Mutating a nanobody against Pcc1

The target is the transcription factor Pcc1 from Euphyllophyta, possibly a single domain of it.

Target sequence: MSPSHSLELKVEYPSEAMAEVVRAALAVDDELQPDKVKRDMYVEGNILSINFKANEARYLRASFSAFMDVLVLATRTIEEFGPAYKLAAV

Starting nanobody, numbered sequentially along the chain: QVQLVESGGGSVQAGGSLRLSCAASGTISSFGWFGWFRQAPGKEREGVAALLTSIRASYYADSVKGRFTVSLDNAKNTVYLQMNSLKPEDTALYYCAATRGDDIDPFDEDDYDYWGQGTQVTVSA

Here is the predicted structure of the unmutated complex.
């Protein structure tokens, strides 16, 4: 894939444990169009980093928009319920 | 009524650093996104960094990742853009933008409702 569009998203959490819980929850969420968009996700300290790459901006925007919806939901759920969320996801 | 005022622009040699400020009138936490855009002479305006305030998420274009950092100071009602390891290609007029929406493309200028007047950054070789 020749890079023409890429983005880096970083989210700071109160702890590394919370960042990892969010990463694990999001790891089960497959990319909508894996042949159009590449997505990498990792935790360093208390920061979750996500990198998106796509050939066209429209695929990047669609993937980003879908991911942001899930990211915001996951983050707020874990803030409210704490570690219990990850047990329910199993 | 929202007003955004940028400051901190100037001239610096390549490899240097600058910190831009965007002071907002009104409560900054009531916005969804803040965005930093830049426009070099003869080029289209492009997004470089953005901040989603609800979950402290920051967003970076590939051309600036690892060099620029966006941050928020609620007490001063101000968003910052820390620019390190500056290159001549970073020379541009830099704009701060904001919107109350949170379902946007953070680098699509048409998704932002409020704009500052811009601050010039010049990086000499």
């Amino acid at each position: 894939m020749s890079p023409s569009h890429s983005l880096e998203l970083k989210v700071e959490y109160p702890s590394e444990a919370m960042a990892e819980v969010v990463r694990a929850a999001l790891a089960v969420d497959d990319e909508l169009q894996p042949d159009k968009v590449k997505r990498d996700m990792y935790v360093e300290g208390n920061i979750l980093s996500i990198n998106f790459k796509a050939n066209e901006a429209r695929y990047l925007r669609a993937s980003f928009s879908a991911f942001m919806d899930v990211l915001v939901l996951a983050t707020r759920t874990i803030e409210e319920f704490g570690p219990a969320y990850k047990l329910a996801a199993v | 009524q929202v007003q955004l005022v940028e400051s901190g622009g100037g001239s610096v040699q390549a490899g240097g650093s600058l910190r831009l400020s965007c002071a907002a009138s009104g409560t900054i936490s009531s916005f969804g996104w803040f965005g930093w855009f830049r426009q070099a002479p003869g080029k289209e305006r492009e997004g470089v960094a953005a901040l989603l305030t609800s979950i402290r998420a920051s967003y970076y274009a590939d051309s600036v990742k690892g060099r620029f950092t966006v941050s928020l100071d609620n007490a001063k009602n101000t968003v910052y853009l820390q620019m390190n390891s500056l290159k001549p290609e970073d020379t541009a007029l830099y704009y701060c933008a904001a919107t109350r929406g949170d379902d946007i493309d953070p680098f699509d200028e048409d998704d932002y409702d409020y704009w500052g007047q811009g601050t010039q950054v010049t990086v000499s070789a």

All structures and binding outcomes here are predictions from modelled complexes, not measurements.

Does the A57E variant outperform the starting design in predicted binding? No, it underperforms by a wide margin. The binder's A57, in CDR2, grazes the target's strand residues L9, K10 and V11, and with glutamate the complex cannot be modelled reliably. A long, charged side chain probably finds too little room against this strand.

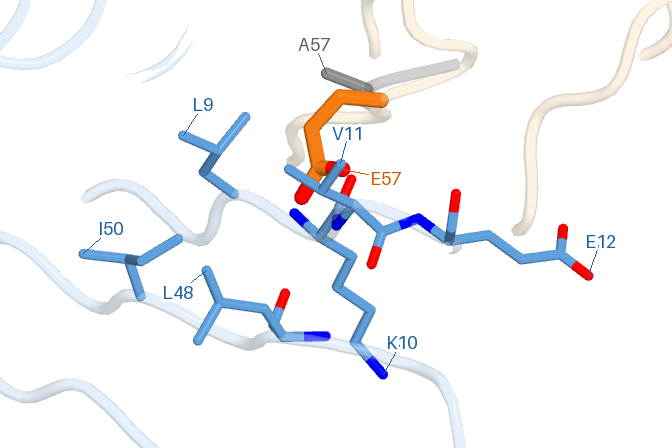
A57E overlaid on the earlier pose near target L9, K10 and V11, with the old side chain gray, the new one orange and target residues blue. Throughout, dashed lines are the polar contacts of just the one model drawn; only those that persist from model to model count as bonds in the text.

How does D108S affect the modelled bound state? It is essentially unaltered, so the starting design remains the best design so far. Neither aspartate nor serine at this CDR3 position keeps a steady hold on the target.

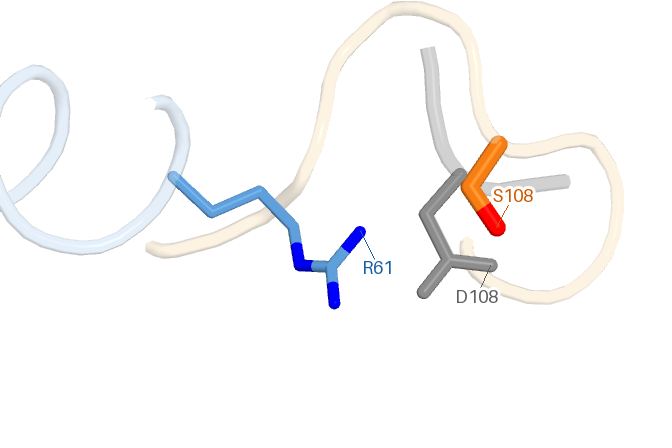
D108S near target R61.

Does P106Y improve predicted affinity? No, affinity drops. The binder's P106, in CDR3, rests against the target's helical F64, while the tyrosine variant has no dependable placement. Proline's compact ring may both fit that surface and hold the loop in shape.

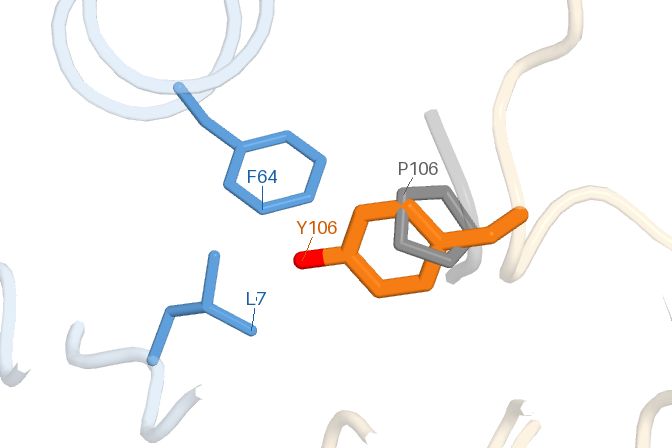
P106Y with target L7 and F64.

Is the L52W variant predicted to outperform the best design so far? No, it underperforms. The binder's L52, in CDR2, only brushes the target's M68 and V72. Tryptophan might fill that gap, but its variant cannot be positioned with confidence, suggesting that the double ring is too large or wrongly shaped.

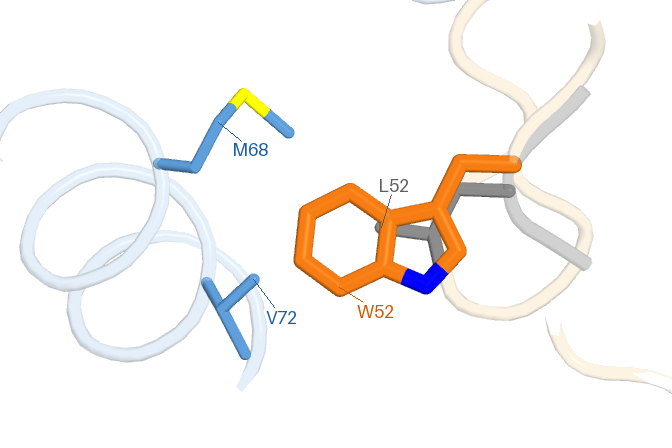
L52W with target M68 and V72.

What is the impact of D108N on the computed bound state? It stays about the same. Like aspartate, asparagine makes no lasting contact. The binder's Y60 now leans on the target's K10, without evident benefit.

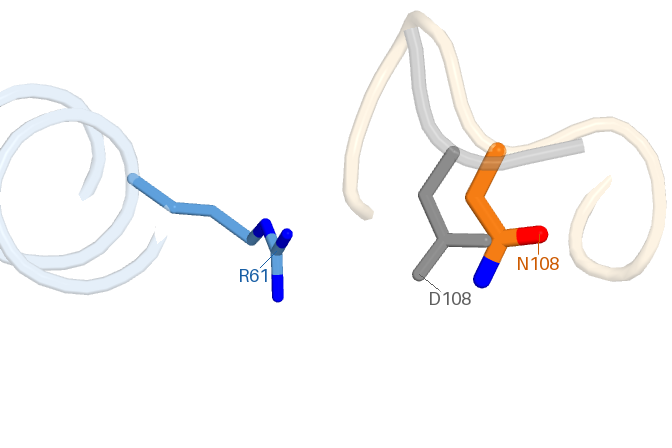
D108N near target R61.

Do W33L, I55M and A57W together raise predicted affinity? No, it falls. Beforehand, the binder's W33 in CDR1 touches the target's M68, and I55 in CDR2 sits against L71, V72 and T75 on the helix. The variant's placement is uncertain. Crowding at binder position 57 is plausible, but this step cannot separate the three mutations.

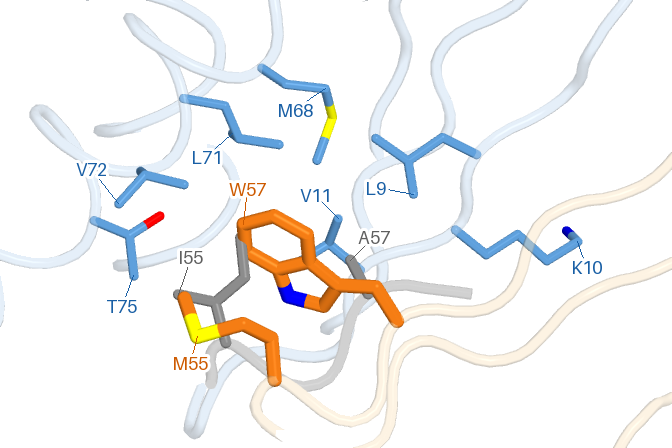
A57W and I55M with target L9, V11, L71, V72 and T75.

Does the S58L variant beat the best design so far in predicted binding? No, it does worse. The binder's S58, in CDR2, pairs backbone to backbone with the target's K10 and makes a further hydrogen bond to that backbone. No trustworthy complex emerges with leucine. Its branched, wholly nonpolar side chain may suit this strand edge poorly.

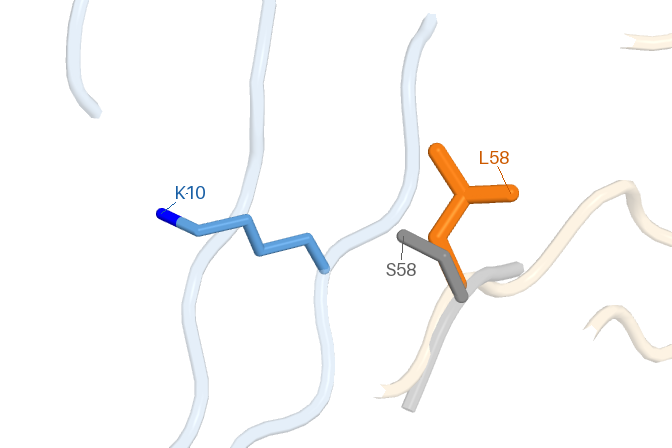
S58L with target K10.

How would you characterise the effect of W33F on the modelled bound state? It is practically unchanged. The smaller ring loses tryptophan's contact with the target's M68, but the binder's Y59 now reaches that methionine, which may compensate.

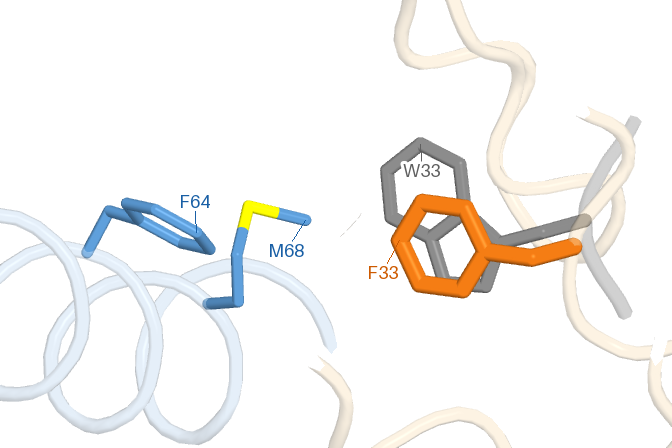
W33F with target F64 and M68.

Does L52Y improve computed affinity? No, affinity is steady. Tyrosine settles against the target's M68 and V72, which leucine only skimmed, so a single aromatic ring fits here. The binder's S54 gains a hydrogen bond to target R76, Y59 reaches M68 and Y60 reaches K10, while W33 loses M68. The binder's D103 also moves away from the like-charged target D69. These rearrangements bring no net gain, and the mutation is not kept.

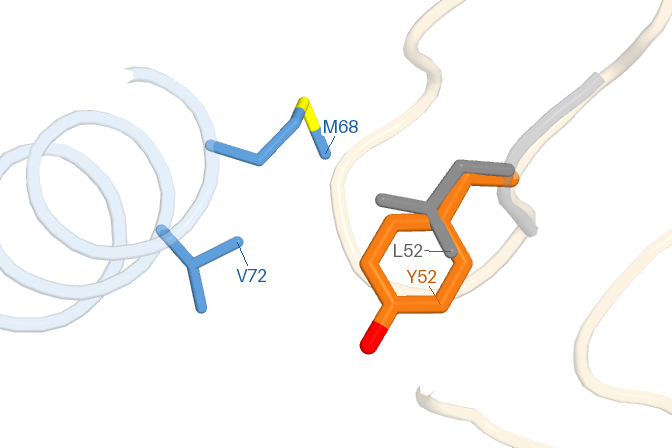
L52Y with target M68 and V72.

Is the I55W variant expected to outperform the best design so far? No, it underperforms. Isoleucine fits against the target's L71, V72 and T75, whereas tryptophan leaves the binding arrangement unresolved. This largely hydrophobic patch probably cannot accommodate such a broad, rigid ring.

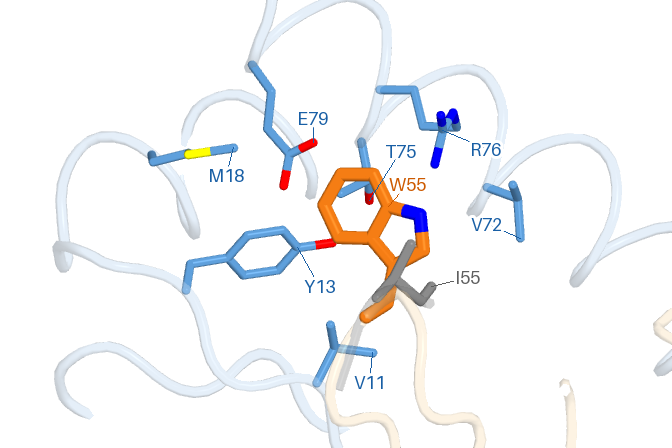
I55W overlaid on the earlier pose near target V11, V72, T75 and R76.

What do A57T, S58G and P106V together do to the predicted bound state? They destabilise it severely. The original residues meet the target's strand around K10 and its helical F64, and the variant yields no reliable complex. Threonine adds bulk, glycine loosens the backbone and valine removes proline's constraint. Any of these could be responsible.

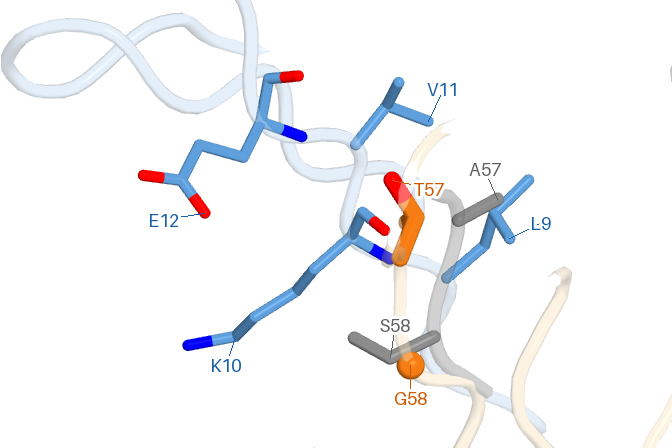
S58G and A57T overlaid on the earlier pose near target L9, K10, V11 and E12.

Does D111E raise predicted affinity? No, it holds level. The binder's D111, in CDR3, has no stable contact, and the longer glutamate only just reaches the target's R61. The opposite charges apparently meet too loosely to matter.

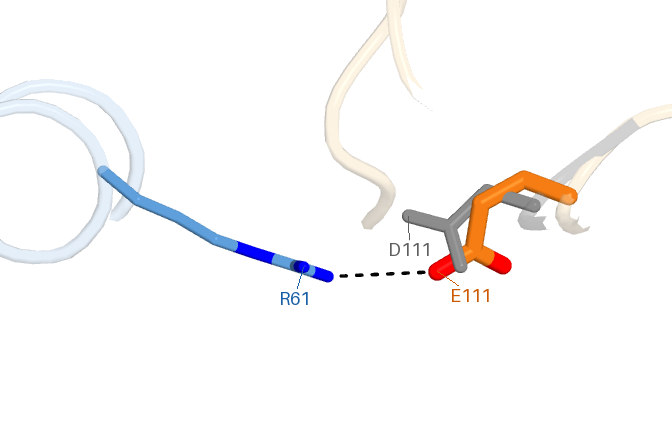
D111E with target R61.

Does the D108V variant surpass the best design so far in modelled binding? No, it is on par. Valine, like the aspartate it replaces, finds no steady partner on the target, so its hydrophobic surface has nothing to contribute.

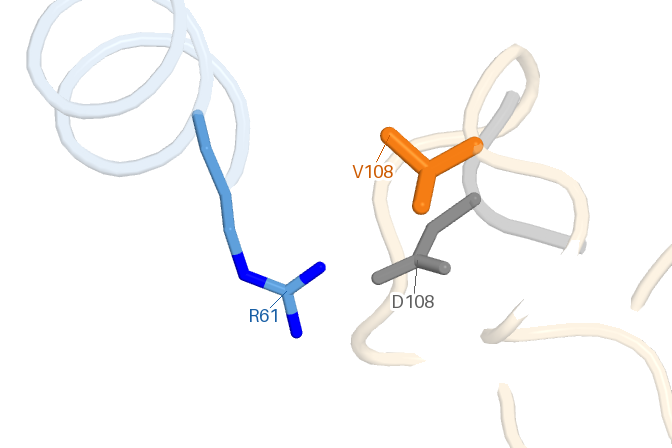
D108V near target R61.

How does D108Y affect the computed bound state? It is largely unaltered. Even tyrosine fails to engage the target from here. The binder's Y60 picks up target K10 and its D103 draws away from target D69, to no clear effect. The starting design is still the best design so far.

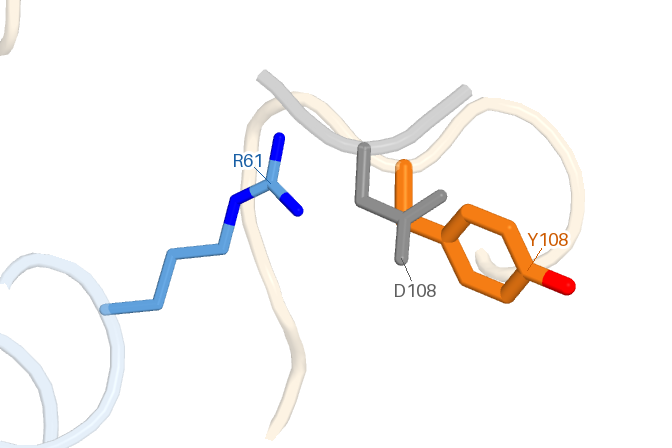
D108Y near target R61.

Does D105Q improve predicted affinity? Yes, affinity improves, and the mutation is carried forward. The binder's D105, in CDR3, lies against the target's R61. Glutamine keeps that contact and adds a hydrogen bond to the arginine's backbone. Giving up a negative charge beside arginine might seem costly, but the aspartate formed no salt bridge, and a longer amide able to donate hydrogen bonds appears more useful.

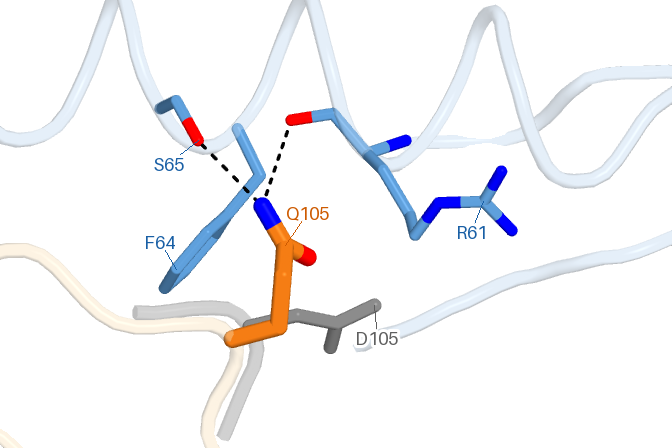
D105Q with target R61, F64 and S65.

Is the S58E variant predicted to outperform the best design so far, which now has Q105? Yes, it does, and E58 is kept. Serine and glutamate both pair with the target's K10 through the backbone, and the binder's framework K65 gains a hydrogen bond to target N51. A negative charge near K10 could help, but no salt bridge appears, so the contacts explain the gain only in part.

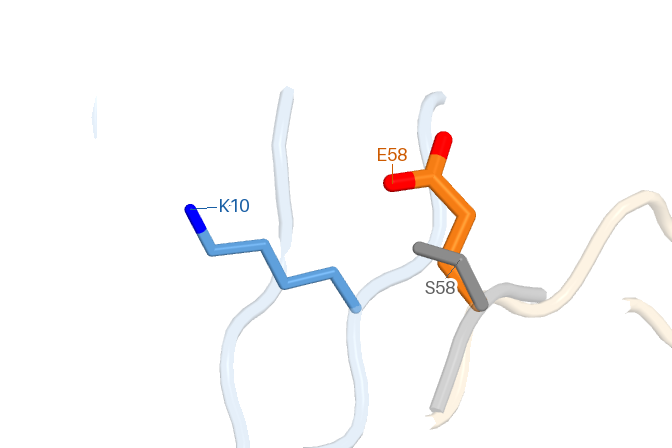
S58E with target K10.

What is the impact of R56H on the modelled bound state? It is strongly destabilised, and R56 stays. Arginine and histidine at this CDR2 position both make only glancing contact with the target's K10 and V11. Elsewhere, the binder's W33 loses target F64 and M68, and K65 loses its bond to N51, although Y59 gains M68. The damage may come from a wider shift of the interface, as the local contacts do not account for it.

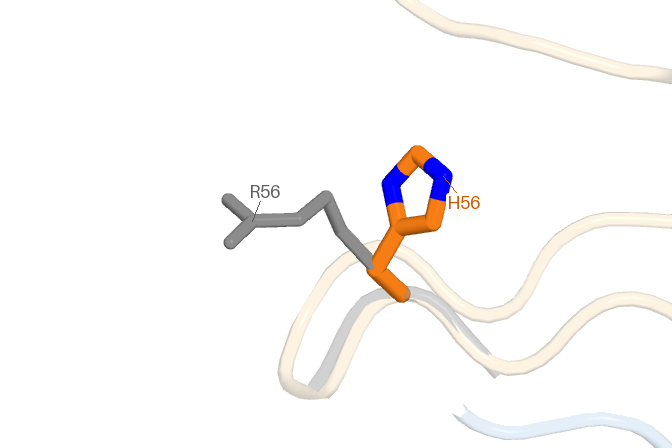
R56H, with no target residue close enough to be drawn.

Does Y59F increase computed affinity? Yes, it does, and F59 joins E58 and Q105. Tyrosine at this CDR2 position touches the target's L7, L9 and F64, while phenylalanine touches L9, F64 and M68. Removing the hydroxyl probably lets the ring sit better on the hydrophobic surface between strand and helix. The binder's W33 gives up M68, and D103 moves away from target D69, which may ease repulsion.

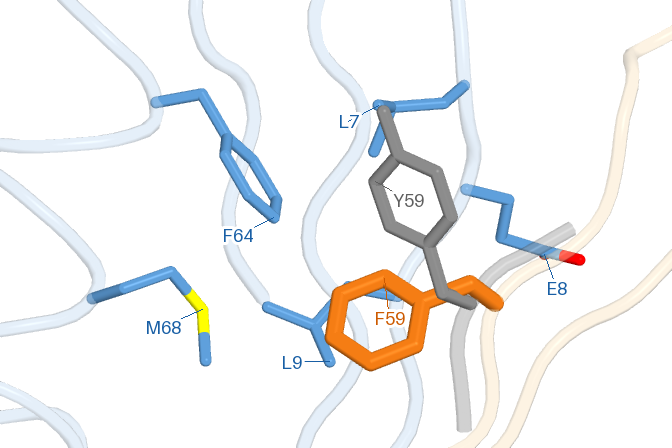
Y59F with target L7, L9, F64 and M68.

Does the variant combining I55M, R56H and E58Y outperform the best design so far in predicted binding? Yes, it does, and all three are kept. Flexible methionine preserves isoleucine's contacts with the target's L71, V72 and T75, and Y58 preserves the backbone pairing with K10. Where R56 only skirted target K10, V11, E12 and E79, H56 forms a backbone-to-backbone hydrogen bond with E12, extending the pairing along the strand. The binder's D62 also gains contact with target S6, though D103 is again close to D69. No single mutation can take the credit. R56H was very harmful alone, before F59 was present, so its effect seems to depend on its neighbours.

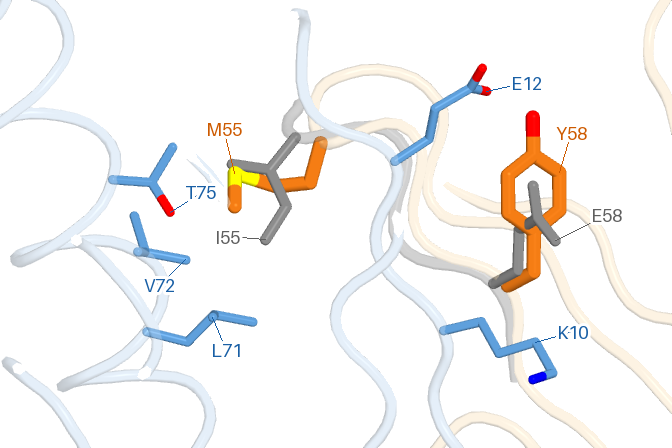
I55M and E58Y with target K10, E12, L71, V72 and T75.

This is the best design overall, with a confidently modelled interface and far better predicted binding than the start. It carries I55M, R56H, S58Y, Y59F and D105Q.

Final sequence: QVQLVESGGGSVQAGGSLRLSCAASGTISSFGWFGWFRQAPGKEREGVAALLTSMHAYFYADSVKGRFTVSLDNAKNTVYLQMNSLKPEDTALYYCAATRGDDIQPFDEDDYDYWGQGTQVTVSA

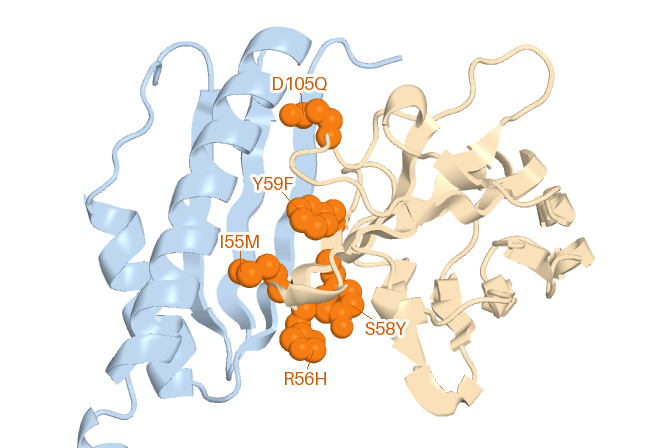
The final complex, with the target pale blue, the binder pale orange and side chains that differ from the start as orange spheres.

The predictions favor a binder that pairs with the target's strand while covering the neighbouring helix. Binder positions 56, 58 and 60 form backbone hydrogen bonds with target E12, K10 and E8. Framework D62 rests on target S6, and K65 touches E8 and bonds to N51. Position 58 accepts serine, glutamate or, in combination, tyrosine, all of which have a polar group. Alanine is the safest choice at 57, since every variant with a larger residue there fared worse.

On the hydrophobic surface, the models favor phenylalanine at binder position 59 against target L9, F64 and M68, methionine or isoleucine at 55 against L71, V72 and T75, and proline at 106 against F64, with F107 covering L7. Glutamine suits position 105, where in the final model it lies against target R61 and bonds to S65. The binder's D108 ends up in a salt bridge with R61, although replacing it made little difference in the starting design.

The predictions argue against tryptophan at binder positions 52 and 55, glutamate at 57, leucine at 58, tyrosine at 106, and histidine at 56 introduced on its own.